The target was an M48 family metallopeptidase from Aliarcobacter.

Target sequence: MVKLKDLDKFYKEEIQKIIPSLVEKYSNLMQLYPTKISYRKNRRTWGSCNFKNELNFNILLAKYPIFIIEYIVIHELAHIKHKNHSKDFYFLVEKFSPNYKKIEKFFKTLL

Starting antibody Fv, numbered sequentially along each chain: VH: QVQLVQSGAEVKKPGASVKVSCKAFGYTFIRYFIHWVRQAPGQGLEWVGWIHPINGLKNYAQKFQGRVTMTRDTSISTAYMELSRLRSDDTAVYYCARLDRRRNAFDIWGQGTMVTVSS VL: DIQMTQSPSSVSASVGDRVTIACRASESIVFYLNWYQQRPGKAPQLLIYAASNLHSGVPSRFSGSGSGTDFTLTINSLQPEDFATYYCQQVASPHWTFGGGTKLEIK

Co-folded model of the target and the binder:
Amino acid sequence: MVKLKDLDKFYKEEIQKIIPSLVEKYSNLMQLYPTKISYRKNRRTWGSCNFKNELNFNILLAKYPIFIIEYIVIHELAHIKHKNHSKDFYFLVEKFSPNYKKIEKFFKTLL
Amino acid sequence: QVQLVQSGAEVKKPGASVKVSCKAFGYTFIRYFIHWVRQAPGQGLEWVGWIHPINGLKNYAQKFQGRVTMTRDTSISTAYMELSRLRSDDTAVYYCARLDRRRNAFDIWGQGTMVTVSS
Amino acid sequence: DIQMTQSPSSVSASVGDRVTIACRASESIVFYLNWYQQRPGKAPQLLIYAASNLHSGVPSRFSGSGSGTDFTLTINSLQPEDFATYYCQQVASPHWTFGGGTKLEIK
């Protein structure tokens, strides 16, 4: 059995095992490189990319299947090139996550 | 050492329900999704759905929505799949499989449970 | 759902032969494809993940290639223990699907 405080530690440990390899993989595929990766628990967002191209990922992503986590990684990496949610941003996302619309719809059913 | 052990074969009549168990050994049960896959005699593999033991989150293939229920008991490292309103075309071997999330693949499979639905 | 089409449905070959099995997706799955081997009466076993990566303990005579919609599994220098049915599986969408299988028979 896992206690509530232990759940957040477990999620952080799991996401720290998963995210670095995904970022390395997709950074190389997309030719987009973050300057820093950090993790936090967040009730409003799953990830972010700031103007310094520092990525932050929500530890609660550890609850979900890998293809959701991969989509979030691709989404935040795409913000290195496009700082808004333009057509060009989604064109880039779709190139590396062609099913992103289905993935977003499915993710909402799990929330 | 790492394995999934399933409950024994079942013979059921149409309209009944079956509950198959899948007990995990040799690894931390709550760290891995458990998927269920079935195979009718002489046929291919068909994905049924998954459950994540840590939180009970689950997803079912559309074909089984409303008839399948996946549960787990983390105190005994066991996952369950229950299929209701059985029909003859539910006759199959039902497998549980562990998902290696980093590789996104089923790296450990249970031995399978034959469920036969006949009148 | 993403449909996975395997070809051929069966193939006979001799020990030592090179065998190629194809898997085609109805839409792009990038590289999100796995291959499994199922011997008669046994559960499937993982061979290849992410289109081309051999699972631990899988002999080097097995290889996978492809991306997008077209994928292949190749067995170089076929051995008697390779008699089995082979399944591809897409893992690119919320509803996972398997190919119909390819039964490999050794002459």

All structures and binding outcomes described here were computed predictions, and none was measured in an experiment.

The first mutant, heavy-chain Leu57Tyr, ranked lower than the starting design, which remained the parent sequence. The CDR-H2 leucine had rested against target Tyr64 and Leu110, whereas with tyrosine the antibody could not be placed reliably. A larger ring with a polar tip may have fitted poorly there.

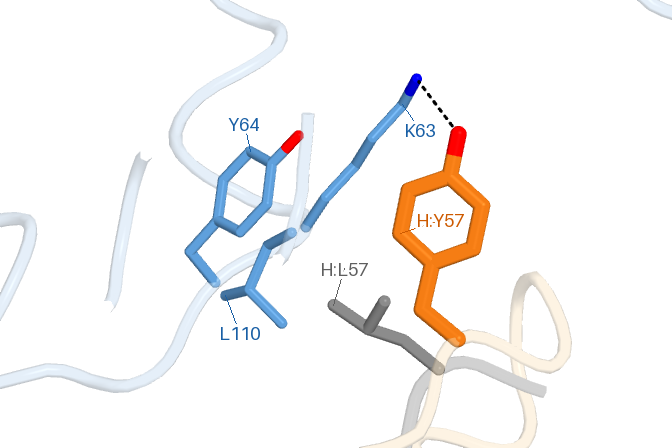
Heavy-chain Leu57Tyr near target Lys63, Tyr64 and Leu110, with the old side chain gray, the new one orange and target residues blue. Only one of the repeated predictions is pictured each time, with dashes for its possible hydrogen bonds; a bond that most other predictions lack is treated as absent in the text.

Heavy-chain Phe33Val and Arg101Tyr, together with light-chain Pro94Arg, sent computed binding down. Phe33 had covered target Tyr64 and Pro65, and Pro94 had met target Phe67 and Phe106. Arg101, in CDR-H3, had formed a salt bridge with target Glu14, hydrogen-bonded to the backbone of Ala62 and Tyr64, and leaned on Ile66. No dependable complex emerged, and no single change could be blamed.

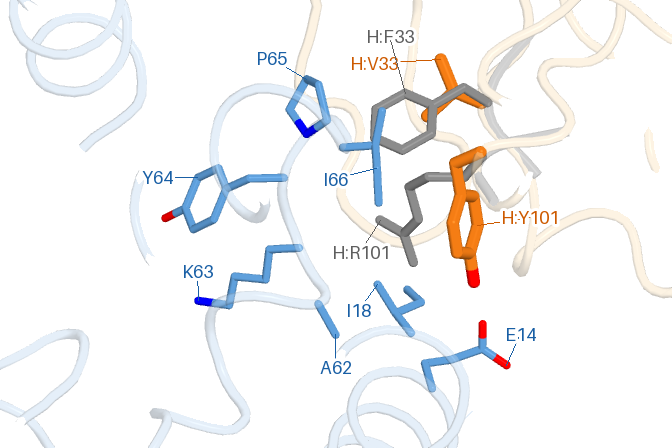
Heavy-chain Arg101Tyr and Phe33Val, overlaid on the parent pose, near target Glu14, Tyr64, Pro65 and Ile66.

Light-chain Pro94Glu, in CDR-L3, ranked worse and left the binding arrangement uncertain. Proline had offered a rigid, nonpolar ring to target Phe67 and Phe106. Glutamate probably paid a price for bringing charge to that aromatic patch, and may also have loosened the loop.

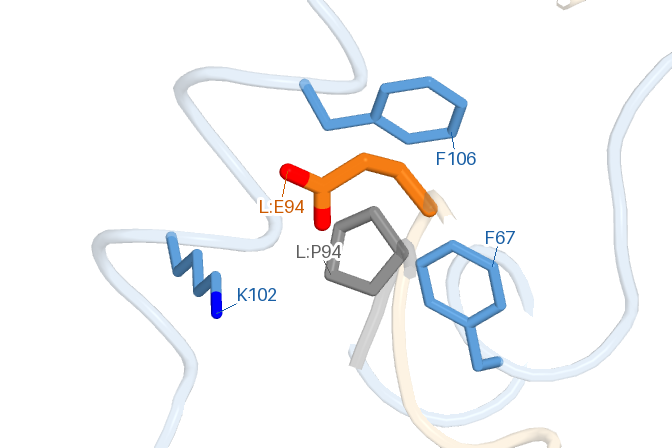
Light-chain Pro94Glu beside target Phe67, Lys102 and Phe106.

With light-chain Val30Ile, the ranking was essentially unchanged, so valine stayed. Both side chains lay against target Pro98, suggesting that the extra carbon added little. Elsewhere, heavy-chain Ile54 picked up target Tyr11, while heavy-chain Ile30 let go of target Val2.

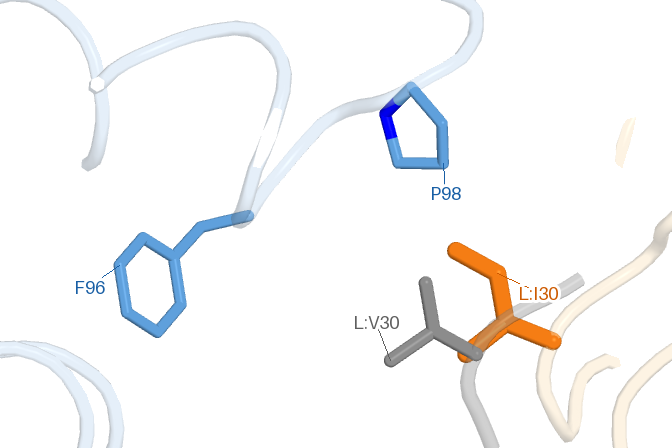
Light-chain Val30Ile beside target Phe96 and Pro98.

Heavy-chain Ile30Trp ranked lower. The CDR-H1 isoleucine had touched target Val2, but the mutant had no trustworthy placement. The bulky indole may have been hard to accommodate.

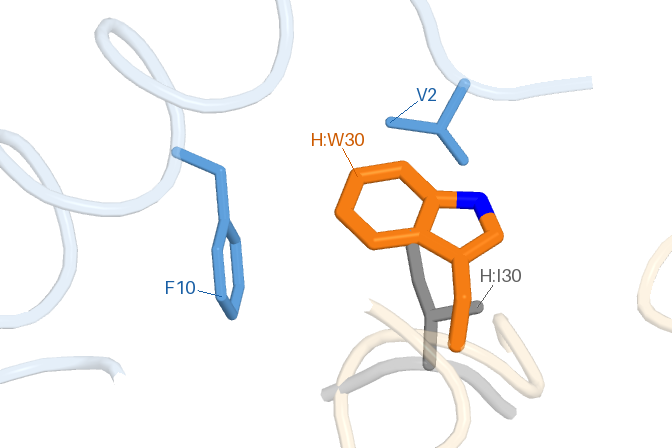
Heavy-chain Ile30Trp near target Val2 and Phe10.

A mutant carrying heavy-chain Phe33Leu and Arg101Ile plus light-chain Pro94Met ranked worse. It replaced the aromatic ring on target Tyr64 and Pro65, the arginine bonded to target Glu14 and the Ala62 and Tyr64 backbone, and the proline against target Phe67 and Phe106. The modelled complex was too uncertain to show new contacts or reveal which change mattered.

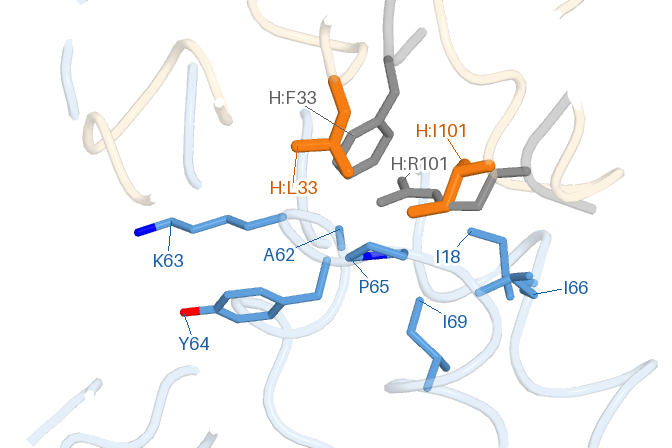
Heavy-chain Arg101Ile and Phe33Leu near target Ala62, Tyr64, Pro65 and Ile66.

The next mutant combined heavy-chain Ile30Leu and Arg31Lys with light-chain Tyr32Arg, and it ranked far higher. All three changes entered the parent sequence. In CDR-L1, Tyr32 had hydrogen-bonded to target Tyr26 and Glu70. Arginine kept the bond to Tyr26, made a salt bridge with Glu70 and added a hydrogen bond to the backbone of target Phe96. Its charged tip, able to donate several hydrogen bonds at once, appeared well matched to this cluster of oxygens.

On the heavy chain, Leu30 only grazed target Val2 and Phe10. Lys31 stayed against target Phe10 and near the like-charged Lys17, but lacked the earlier salt bridge to Glu14 in this model. Heavy-chain Asn55 gained a hydrogen bond to the backbone of target Lys63, and heavy-chain Leu57 traded target Leu110 for Lys63. The light-chain arginine was a plausible contributor, though this mutant could not separate the three effects.

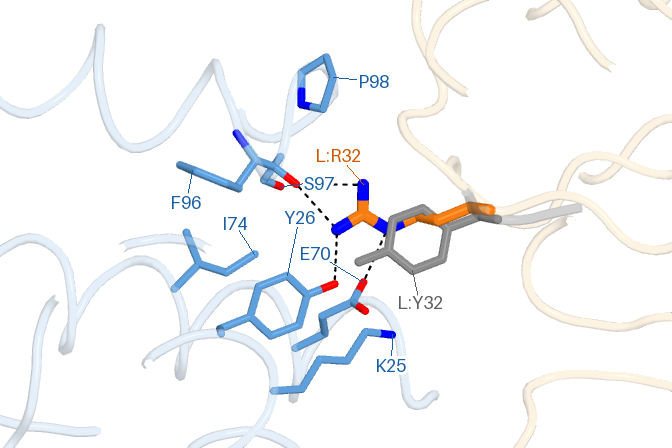
Light-chain Tyr32Arg among target Tyr26, Glu70 and Phe96.

Heavy-chain Leu57Val drove computed binding sharply down. Leucine had nestled against target Lys63 and Tyr64, while the shorter valine merely brushed Leu110. Since tyrosine had also fared worse, the site seemed to need leucine's particular reach and shape.

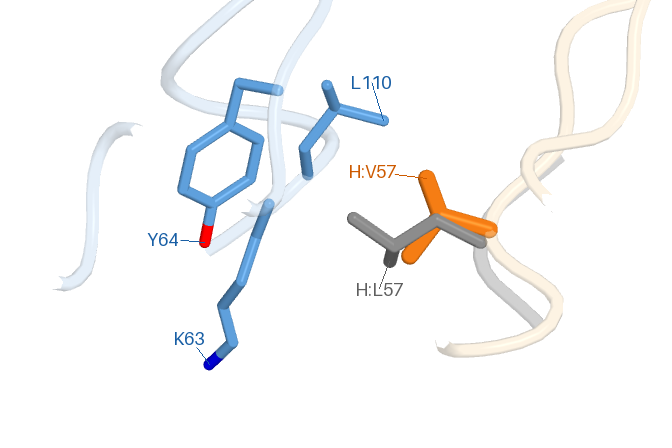
Heavy-chain Leu57Val near target Lys63, Tyr64 and Leu110.

Heavy-chain His52Phe, in CDR-H2, ranked better and was carried into the parent sequence. Histidine had made only glancing contact with target Ala62 and Lys63, whereas phenylalanine settled against Lys63. Lysine has a long hydrocarbon stem below its charge, which may have suited the more hydrophobic ring.

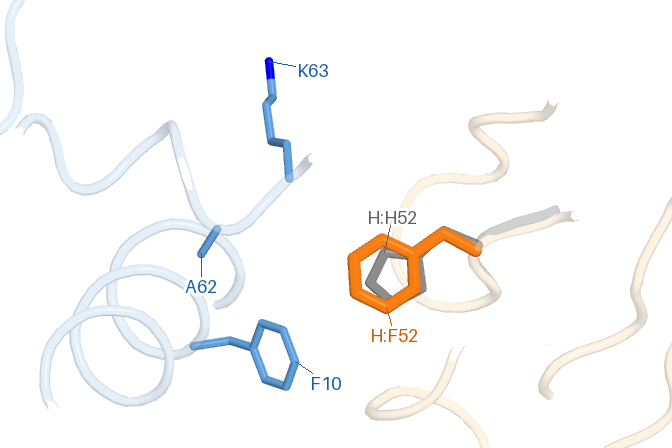
Heavy-chain His52Phe beside target Phe10, Ala62 and Lys63.

After heavy-chain Asn59Ile, computed binding went down. Either residue contacted target Phe106, so the local packing did not explain the drop. However, light-chain Pro94 lost target Lys102 and Ile103, and heavy-chain Lys31 lost a salt bridge to target Glu14 that was present in the current parent. These distant losses hinted at a shift in how the antibody sat.

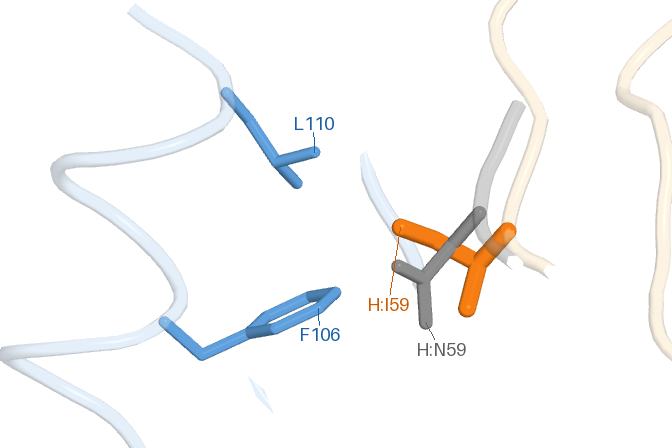
Heavy-chain Asn59Ile near target Phe106 and Leu110.

The heavy-chain Arg101Phe mutant ranked far worse. In the parent sequence, arginine still hydrogen-bonded to the backbone of target Ala62 and Tyr64 and lay along Ile66. Phenylalanine kept Ile66 and reached target Ile18, but its ring could not donate those bonds. Added nonpolar contact was apparently a poor exchange for satisfying the backbone oxygens.

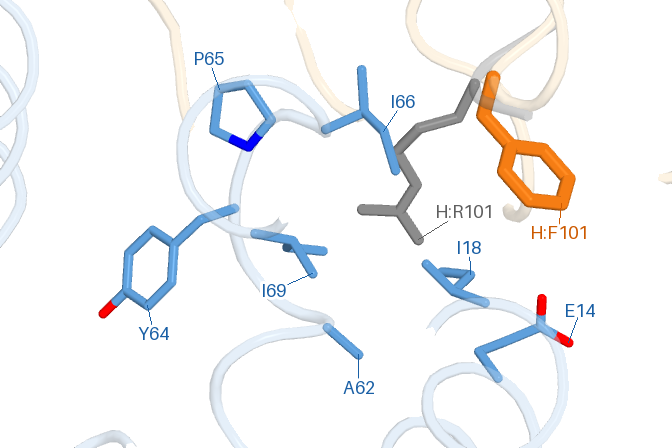
Heavy-chain Arg101Phe among target Ile18, Ala62, Tyr64 and Ile66.

Light-chain Glu27Asp left computed binding about level and was not adopted. Glutamate had formed a salt bridge with target Lys102, while the shorter aspartate found no lasting partner. That bridge probably contributed little, as is common for charge pairs exposed to water.

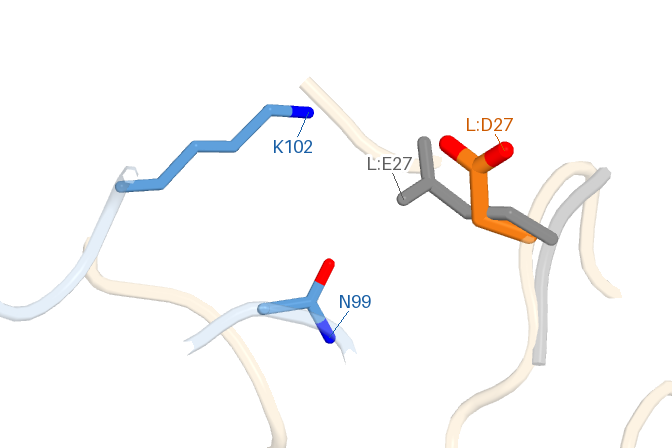
Light-chain Glu27Asp near target Asn99 and Lys102.

With light-chain Arg32Phe, the design ranked much lower. The ring still touched target Glu70, but the salt bridge disappeared, as did the hydrogen bonds to target Tyr26 and the Phe96 backbone. Light-chain Phe31 also lost target Tyr26, and light-chain Pro94 lost target Lys102 and Ile103. This single change supported the importance of the arginine's polar network, though it did not directly compare arginine with the original tyrosine.

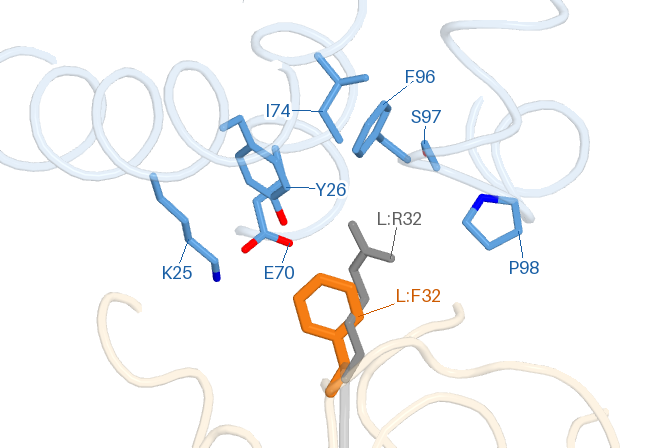
Light-chain Arg32Phe among target Tyr26, Glu70 and Phe96.

Heavy-chain Arg101Ile, this time alone, ranked worse. Isoleucine preserved the contact with target Ile66 but gave up the backbone hydrogen bonds to Ala62 and Tyr64. The drop was smaller than with phenylalanine, yet both suggested that hydrophobic contact was not enough here.

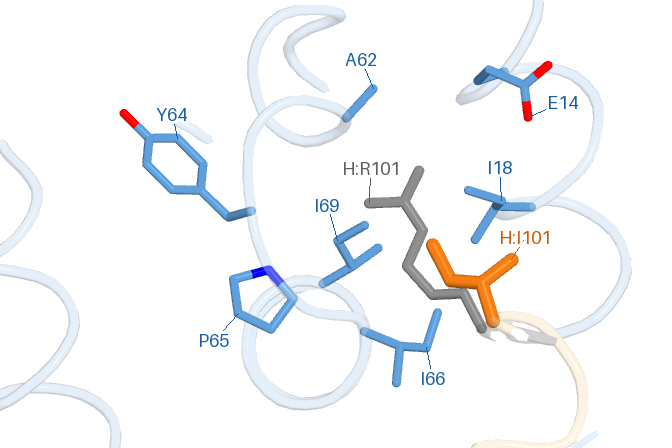
Heavy-chain Arg101Ile beside target Ala62, Tyr64 and Ile66.

When heavy-chain Ile54Val, Asn55Leu and Arg101Met were combined, computed binding fell steeply, and the model found no convincing complex. Ile54 had rested on target Leu7 and Phe10, and Asn55 had hydrogen-bonded to target Tyr11 and the Lys63 backbone. The changes shortened a hydrophobic side chain and removed the polar groups of both Asn55 and Arg101, so any or all could have mattered.

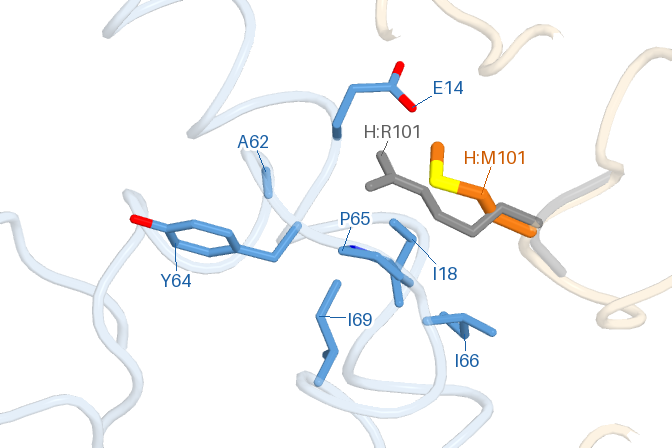
Heavy-chain Arg101Met, overlaid on the parent pose, near target Ala62, Tyr64 and Ile66.

The best design overall carried heavy-chain Ile30Leu, Arg31Lys and His52Phe with light-chain Tyr32Arg. It ranked far higher than the start, and its interface was predicted with confidence.

Final sequence: VH: QVQLVQSGAEVKKPGASVKVSCKAFGYTFLKYFIHWVRQAPGQGLEWVGWIFPINGLKNYAQKFQGRVTMTRDTSISTAYMELSRLRSDDTAVYYCARLDRRRNAFDIWGQGTMVTVSS VL: DIQMTQSPSSVSASVGDRVTIACRASESIVFRLNWYQQRPGKAPQLLIYAASNLHSGVPSRFSGSGSGTDFTLTINSLQPEDFATYYCQQVASPHWTFGGGTKLEIK

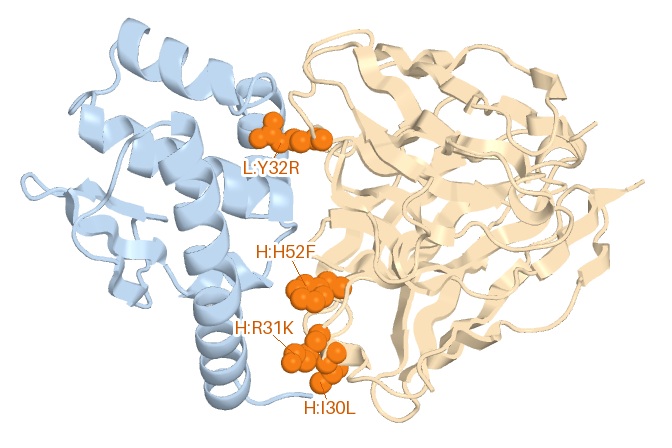
The whole final complex, with the target pale blue, the antibody pale orange and side chains that differ from the start as orange spheres.

Against this target, the predictions favored two arginines as polar anchors: light-chain Arg32 for target Tyr26, Glu70 and the Phe96 backbone, and heavy-chain Arg101 for the backbone of target Ala62 and Tyr64. Around them, they favored well-fitted nonpolar side chains, with heavy-chain Phe52 on target Lys63, heavy-chain Leu57 on target Tyr64 and Leu110, and light-chain Pro94 on target Phe67 and Phe106. Heavy-chain Phe33, Ile54 and Asn55 also lined the interface but were never changed alone. Light-chain positions 27 and 30 tolerated conservative swaps without benefit. The predictions disfavored hydrophobic replacements for either arginine, glutamate at light-chain 94, and, on the heavy chain, tryptophan at 30, isoleucine at 59 and a shorter or bulkier side chain at 57.